The target was PTS system transporter subunit IIB.

Target sequence: MNKKIVAVCESERSLNSLKMAANDLGFDLVYEIQENDNIKNELSIYDIEDASIVLFVTSDSIESIEKIDRFIDREFYEVDPKYIIEDAKSIVSEILIDLN

Starting antibody Fv, with VH and VL each numbered sequentially: VH: QVQLVQSGAEVKKPGASVKVSCKGSGYDIRYAINHWVRQAPGQRLEWIGEIEARDGDTKYNQKFKGRVTLTVDISASTAYMELSSLRSEDTAVYYCARAFLFLIYPPSEIWGQGTLVTVSS VL: DVVMTQSPLSLPVTPGEPASISCRSSQSLLDSKGRIFLNWYLQKPGQSPQLLIYGVFRRASGVPDRFSGSGSGTDFTLKISRVEAEDVGVYYCMQSLQYPRTFGQGTKVEIK

Structure prediction before any mutation:
Amino acid sequence: MNKKIVAVCESERSLNSLKMAANDLGFDLVYEIQENDNIKNELSIYDIEDASIVLFVTSDSIESIEKIDRFIDREFYEVDPKYIIEDAKSIVSEILIDLN
Amino acid sequence: QVQLVQSGAEVKKPGASVKVSCKGSGYDIRYAINHWVRQAPGQRLEWIGEIEARDGDTKYNQKFKGRVTLTVDISASTAYMELSSLRSEDTAVYYCARAFLFLIYPPSEIWGQGTLVTVSS
Amino acid sequence: DVVMTQSPLSLPVTPGEPASISCRSSQSLLDSKGRIFLNWYLQKPGQSPQLLIYGVFRRASGVPDRFSGSGSGTDFTLKISRVEAEDVGVYYCMQSLQYPRTFGQGTKVEIK
Repeated sequence: MNKKIVAVCESERSLNSLKMAANDLGFDLVYEIQENDNIKNELSIYDIEDASIVLFVTSDSIESIEKIDRFIDREFYEVDPKYIIEDAKSIVSEILIDLN
Repeated sequence: QVQLVQSGAEVKKPGASVKVSCKGSGYDIRYAINHWVRQAPGQRLEWIGEIEARDGDTKYNQKFKGRVTLTVDISASTAYMELSSLRSEDTAVYYCARAFLFLIYPPSEIWGQGTLVTVSS
Repeated sequence: DVVMTQSPLSLPVTPGEPASISCRSSQSLLDSKGRIFLNWYLQKPGQSPQLLIYGVFRRASGVPDRFSGSGSGTDFTLKISRVEAEDVGVYYCMQSLQYPRTFGQGTKVEIK
């Protein structure tokens, strides 16, 4: 059974790094991009509820995330985009280990 | 499971040095920041410094700069704190703690059991 | 150094009752990106400190929802909605915006 990761990314660059990690590690990735208060490829409530992990790949506080109420009942991780761009595979692997 | 196990209690004389080890298991130490904190009897917690394991970068509390050295042995998954020129006021329990380097707000922070260092003449 | 000041320093409680601990910093803990770097720790008798609350209001892994944090800039509060016997110990606030990281004096919570 593949783990499903839901991600809110601030850029295509960090999203592309996560896509490569998904291919390498074999997890399912569902995502949206938020730039300048606009949401591209908006996640559904169903996607969010079904996720194993919710990941915010954003430089700013989660208070600035558009429609943050969709995530109110989810455990989530906040990671600086620079680390995801550098080595998404290793970071996601370590998060998965720490999850029990 | 993720664990930090510290070396045993030490008794030292003034002017000596002590090196406390902190062995981690259940994670890759390269993706950690290791913190060191001490607590003298009946006193508040006092931050000593931190080290990023993957590049050896350190930050020290200036109160201890010149006397403290933090290192990491990646192959042994072990962080070390060495404190030199010991004084009686360095008597304290010394703790190591680990957080993920990459998370803005790490939701998990693992602490070792503490190492009592007693400095007496 | 940023000075962290807690009140009260001693807090006797009756199990089942709420408890509240204040922490004040000598300067704002808000960074330029809207992040606030204030944590709460519990040190139970004879144990290592454990993280309870991070980033002002975020509960650490495994921490019960009777613990909550709030505050802004320089004034922060930890609340326990219903104190249980296992909650005794010393509570510390800690700021991690400025080096060195600094802790409050601690608040000893004990059963009356």

All structures and binding effects described here were predicted, not measured in experiments.

Predicted affinity for the first candidate, VH Leu103→Gln, went down. The substitution put a polar amide in place of a hydrophobic side chain in CDR-H3. Neither version could be placed reliably on the target, so no contact could account for the drop.

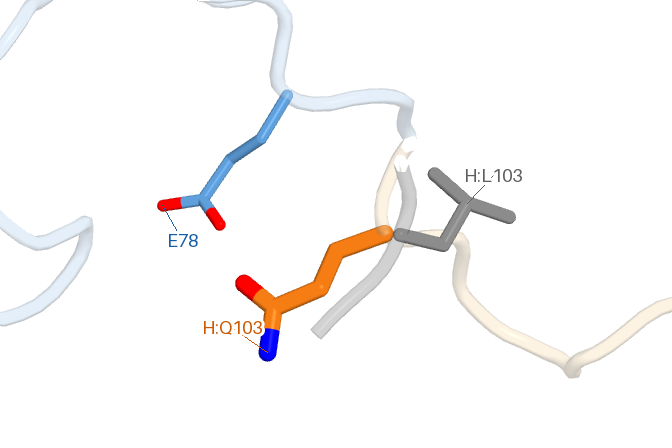
VH Leu103→Gln near target Glu78, with the old side chain in gray, the new one in orange and the target in blue. Throughout, dashed lines are the polar contacts of just the one model drawn; the text follows the consensus of the predictions, so the two can differ.

The binder with VH Arg98→Asp was a weaker predicted hit than the parent sequence. This reversed a charge at the base of CDR-H3, but the binding mode remained uncertain and left the loss unexplained.

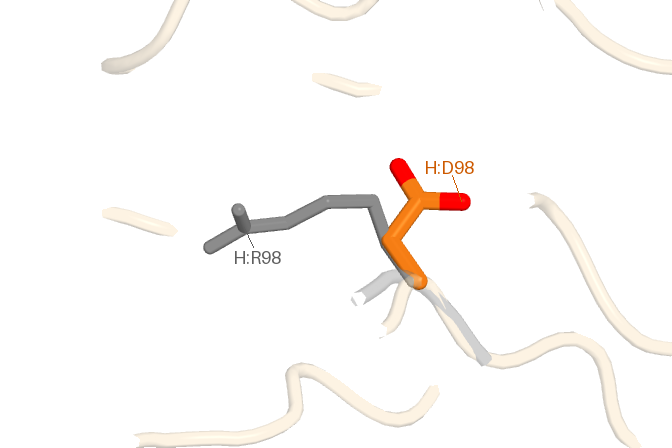
VH Arg98→Asp, with no target residue close enough to be drawn.

Carrying VH Phe102→Lys, the Fv was expected to bind more weakly than the parent sequence. An aromatic ring in CDR-H3 gave way to a flexible, positively charged chain. Again there was no dependable pose to interpret, and the starting design remained the parent.

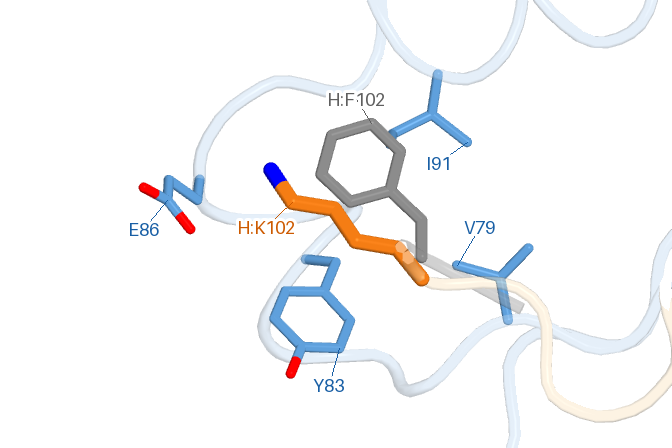
VH Phe102→Lys with target Val79, Tyr83, Glu86 and Ile91.

The VL Lys33→Asp form was predicted to grip the target far more tightly, and it became the parent sequence. With this charge reversal in CDR-L1, the complex took on a well-defined pose. VL Asp33 itself only grazed target Ser61, so its direct contacts did not explain the size of the gain.

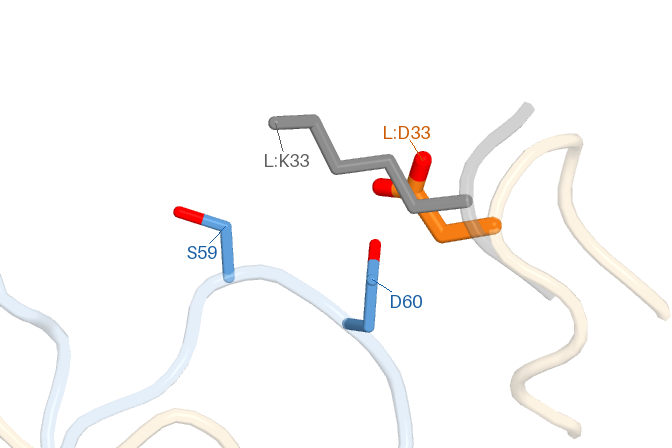
VL Lys33→Asp beside target Ser59 and Asp60.

Predicted affinity for the VH Phe102→Asn variant fell sharply. In the parent, the phenylalanine lay against target Tyr83, Ile91, Glu94 and Ile95, all in helices, while its backbone hydrogen-bonded to that of target Asp80. With asparagine, the Fv no longer had a reliable pose. A small polar amide was probably a poor substitute for a ring covering this largely hydrophobic patch.

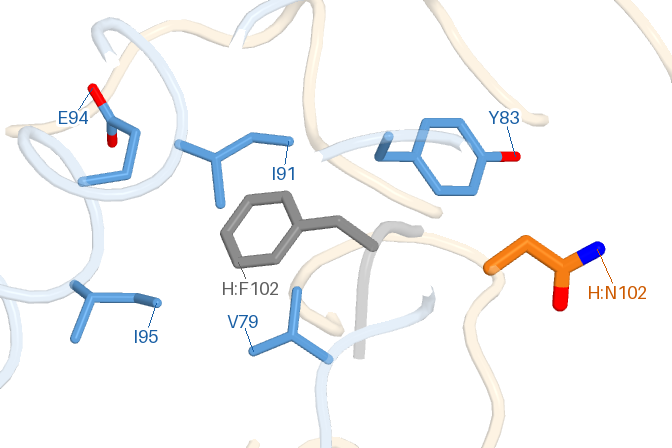
VH Phe102→Asn among target Val79, Tyr83, Ile91, Glu94 and Ile95.

The candidate with VH Leu103→Ser was a much weaker predicted hit than the parent sequence. Serine touched target Tyr77, as leucine had, but the pose shifted. VH Phe102 lost its backbone bond to target Asp80 and its contacts with Glu94 and Ile95, and new packing by VH Tyr31 and Phe100 did not compensate. The leucine may have helped hold its neighbour in place.

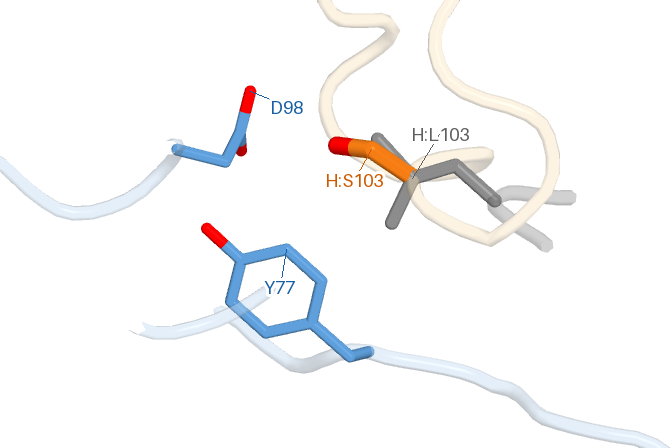
VH Leu103→Ser with target Tyr77 and Asp98.

Carrying VL Arg35→Asn, the Fv was expected to bind about as well as the parent sequence, which was retained. This CDR-L1 arginine had hydrogen-bonded to the backbone of target Ser59 and Asp60 and rested on Ser61; asparagine kept only the Ser61 contact. VL Asp33 also came close to the like-charged target Asp60, and VH Ile104 lost its packing against target Glu78. The arginine's hydrogen bonds apparently brought little net benefit.

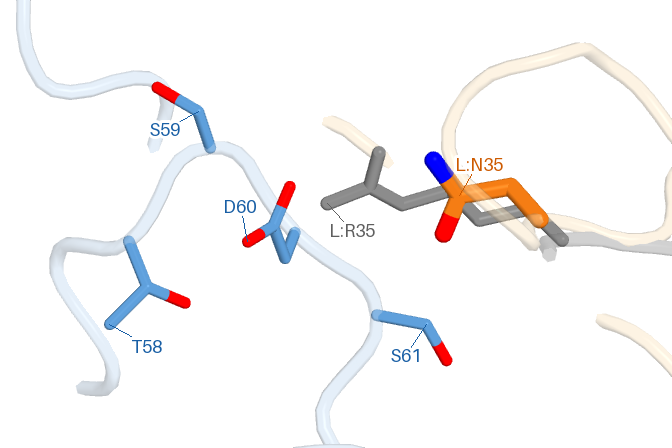
VL Arg35→Asn beside target Thr58, Ser59, Asp60 and Ser61.

The VH Tyr27→Arg form was modelled as gripping the target less tightly. The CDR-H1 tyrosine had only brushed target Glu94, whereas arginine hydrogen-bonded to its backbone and formed salt bridges with both Glu94 and Asp98. Elsewhere, VH Asp28 stopped packing against target Glu94, VH Arg54 left target Tyr83, and VH Ser108 lost a hydrogen bond to target Asp98. These losses may have outweighed the new charge pairs.

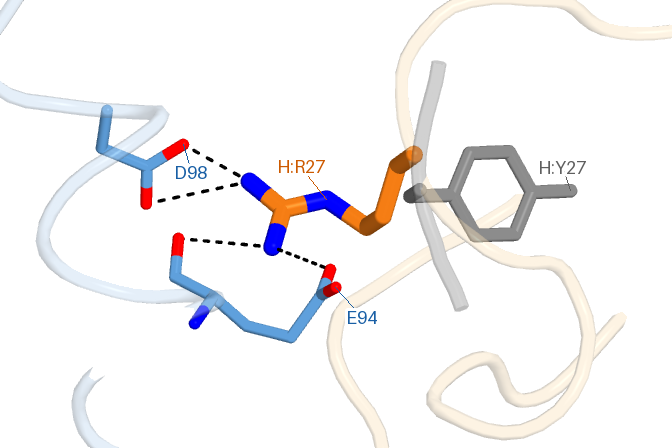
VH Tyr27→Arg with target Glu94 and Asp98.

Predicted affinity for the VH Asp28→His variant stayed about the same, and the substitution was not kept. Histidine preserved this CDR-H1 position's backbone hydrogen bond and packing with target Glu94 while removing a close pair of negative charges. VH Tyr31 traded target Ser90 for Tyr83, and VH Phe100 reached target Glu94. The repulsion seemed to have cost little.

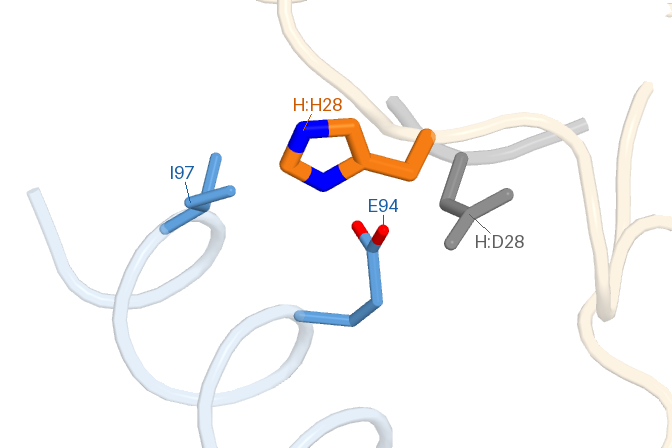
VH Asp28→His near target Glu94 and Ile97.

The binder with VH Tyr31→Arg was a weaker computed hit than the parent sequence. The CDR-H1 tyrosine had lain against target Ser90 and Ile91. Arginine exchanged that packing for a salt bridge with target Asp87, while VH Phe100 gained a contact with target Asp98. Covering the helix with a ring was probably worth more than an ion pair competing with water.

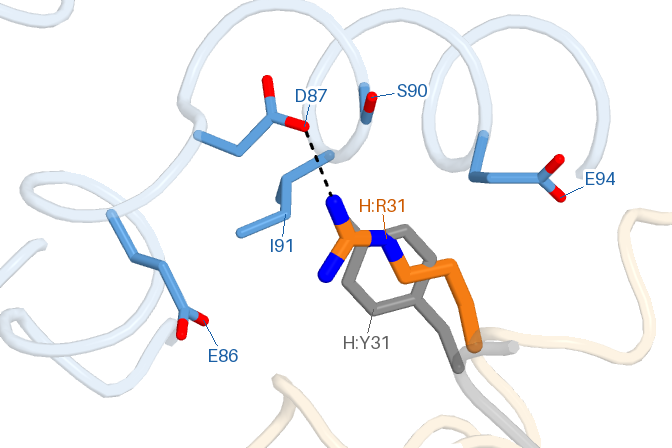
VH Tyr31→Arg with target Glu86, Asp87, Ser90, Ile91 and Glu94.

Carrying VH Pro107→Ala, the Fv was predicted to be a stronger binder, and the substitution joined VL Asp33 in the parent sequence. Both proline and alanine at this CDR-H3 position rested against target Tyr77, so the contacts offered no explanation. Removing proline's backbone constraint may have let the loop sit more comfortably.

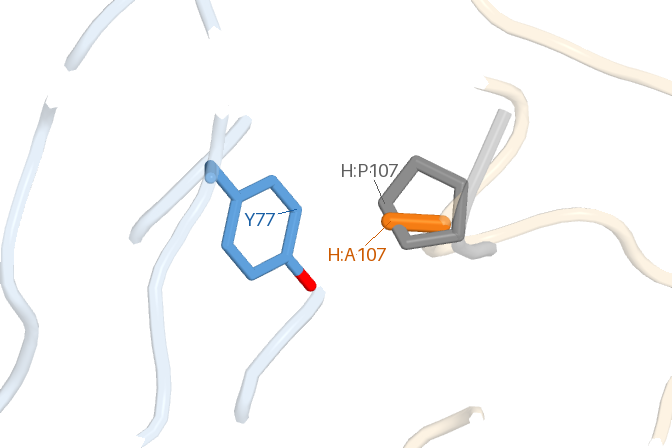
VH Pro107→Ala beside target Tyr77.

The VH Leu103→Ile form was predicted to hold the target far less tightly. Isoleucine still met target Tyr77, and VL Arg58 in CDR-L2 gained packing against target Phe76, so no lost contact explained the result. Isoleucine is as large as leucine but branches nearer the backbone, which suggested that the position depended on shape as well as hydrophobicity.

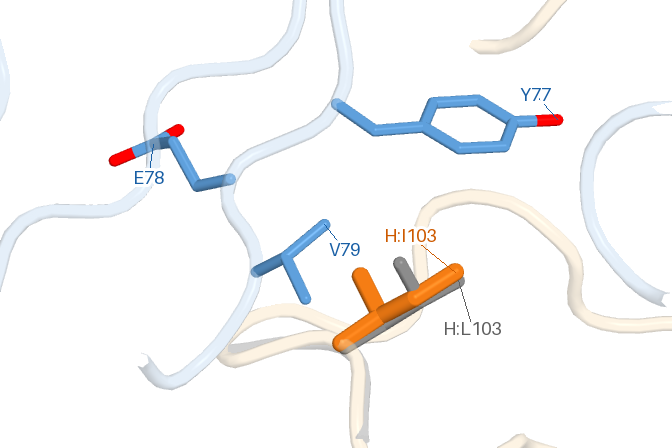
VH Leu103→Ile with target Tyr77, Glu78 and Val79.

Computed affinity for the VH Arg54→Glu variant was essentially unchanged, and the parent sequence stood. The CDR-H2 arginine had leaned on target Tyr83 and formed a salt bridge with Glu86. Glutamate made no lasting contact, while VL Arg58 picked up target Phe76. Tolerance of a charge reversal implied that the salt bridge contributed little.

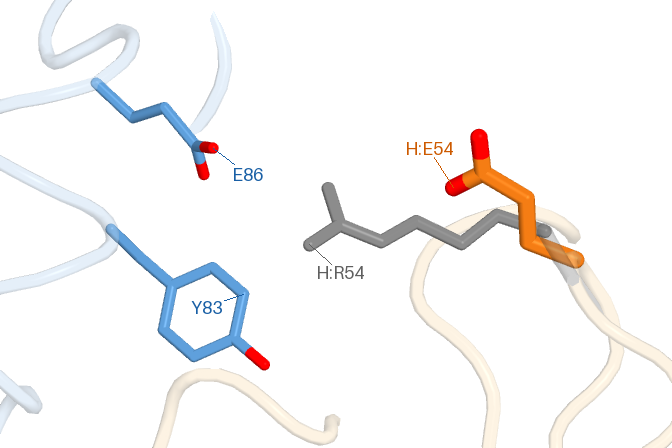
VH Arg54→Glu near target Tyr83 and Glu86.

The candidate with VH Arg54→Gly was a predicted hit comparable to the parent sequence and was not carried forward. Removing the side chain gave up the same contacts with target Tyr83 and Glu86. VL Arg35 also lost its hydrogen bond to target Asp60 and its packing against Ser61. As with glutamate, the result suggested that VH Arg54 was dispensable.

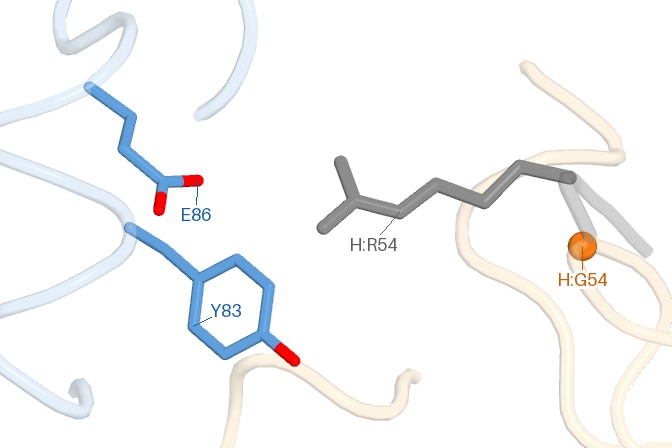
VH Arg54→Gly near target Tyr83 and Glu86.

Carrying VL Arg35→His, the Fv was expected to bind more strongly, and it became the parent sequence. Histidine gave up arginine's hydrogen bonds to target Ser59 and Asp60 but stayed against Ser61. The backbones of VL Asp33 and Gly34 now both hydrogen-bonded to target Ser61. The compact ring probably let CDR-L1 fit this target loop more closely, enough to offset bringing VL Asp33 near the negative charge of target Asp60.

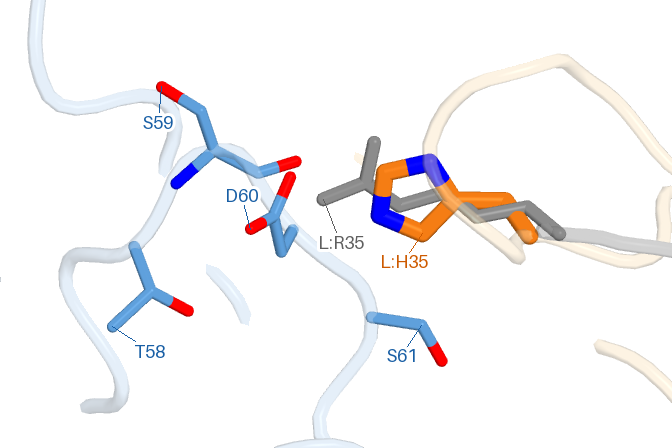
VL Arg35→His beside target Thr58, Ser59, Asp60 and Ser61.

The VH Leu103→Gln form of this parent was predicted to grip the target far less tightly. Leucine had sat against target Tyr77, and with glutamine the complex could no longer be modelled with confidence. The direction matched that seen in the starting design, consistent with a polar amide being unable to reproduce leucine's fit against the aromatic ring.

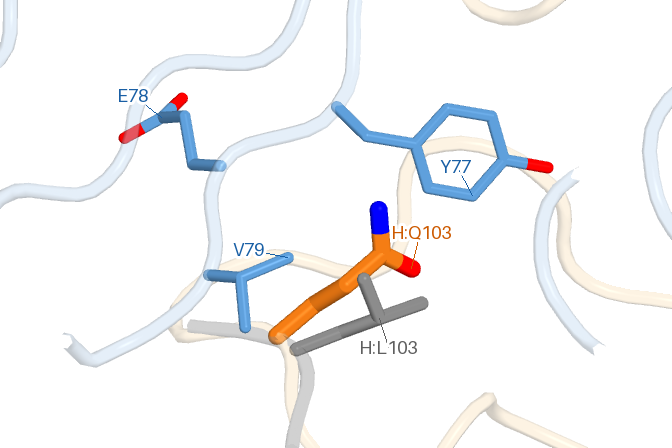
VH Leu103→Gln with target Tyr77, Glu78 and Val79.

Predicted affinity for the VH Phe102→Thr variant dropped steeply. Threonine kept the backbone bond to target Asp80 and the contacts with Tyr83 and Ile91, but did not reach Glu94 or Ile95. VH Leu103 also came off target Tyr77, and VH Tyr31 moved from target Ile91 to Tyr83. A new salt bridge between VH Arg30 and target Asp87 did not make up the difference. The ring's bulk appeared to support both its own packing and that of nearby residues.

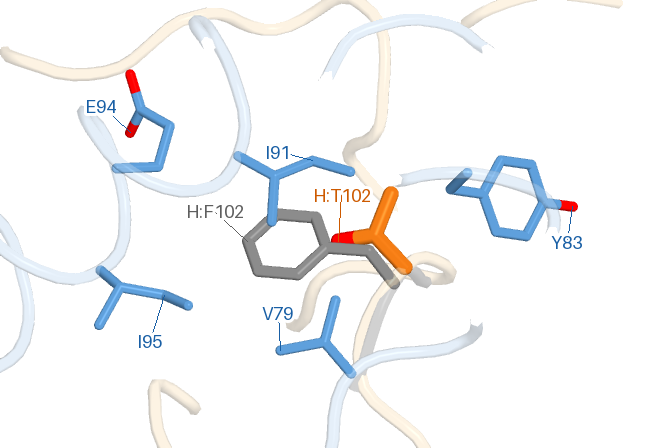
VH Phe102→Thr among target Val79, Tyr83, Ile91, Glu94 and Ile95.

The binder with VL His35→Leu was a far weaker predicted hit than the parent sequence. Leucine still touched target Ser61, and VH Ile104 gained a contact with target Val79, but the backbone bond between VL Asp33 and target Ser61 disappeared. A purely hydrophobic side chain may have suited this polar loop poorly and disturbed the backbone pairing.

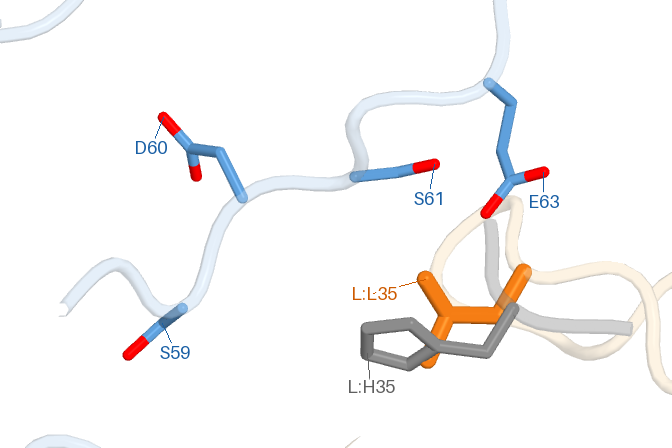
VL His35→Leu beside target Ser59, Asp60, Ser61 and Glu63.

The best design overall was VH Pro107→Ala + VL Lys33→Asp + VL Arg35→His. It had a confidently modelled interface and was predicted to bind far more strongly than the starting design.

Final sequence: VH: QVQLVQSGAEVKKPGASVKVSCKGSGYDIRYAINHWVRQAPGQRLEWIGEIEARDGDTKYNQKFKGRVTLTVDISASTAYMELSSLRSEDTAVYYCARAFLFLIYPASEIWGQGTLVTVSS VL: DVVMTQSPLSLPVTPGEPASISCRSSQSLLDSDGHIFLNWYLQKPGQSPQLLIYGVFRRASGVPDRFSGSGSGTDFTLKISRVEAEDVGVYYCMQSLQYPRTFGQGTKVEIK

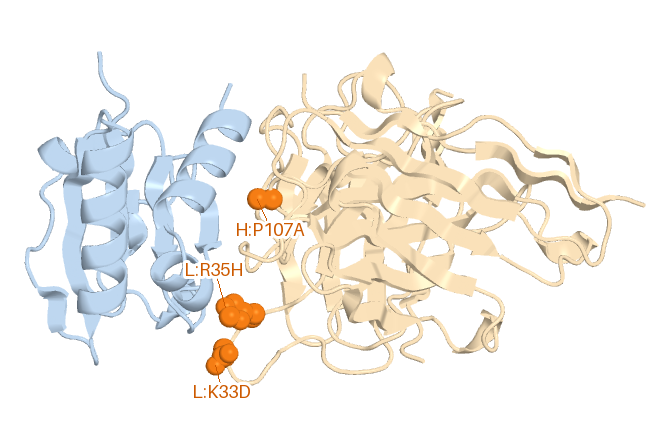
The whole final complex, with the target in pale blue, the binder in pale orange and the side chains that differ from the start as orange spheres.

Taken together, the predictions favored a hydrophobic CDR-H3 laid along the target's Phe76–Val79 strand and the adjoining helices. Backbone hydrogen bonds joined VH Phe102 to target Asp80 and VH Ile104 to target Glu78, with VH Leu101 and Tyr105 adding packing on either side. VH position 102 did best with a large aromatic ring spanning target Tyr83, Ile91, Glu94 and Ile95. Against target Tyr77, VH position 103 did best with leucine, which even isoleucine could not replace, and VH position 107 preferred alanine to proline. In CDR-H1, tyrosine was favored over arginine at both VH positions 27 and 31.

At the target's Ser59–Ser61 loop, the predictions favored aspartate over lysine at VL position 33 and histidine at VL position 35, a combination in which the CDR-L1 backbone bonded to target Ser61. VH positions 28 and 54 tolerated the substitutions tried. The changes to avoid, on these predictions, were smaller or polar residues at VH positions 102 and 103, leucine at VL position 35, and salt bridges to the target's acidic residues gained at the expense of existing packing.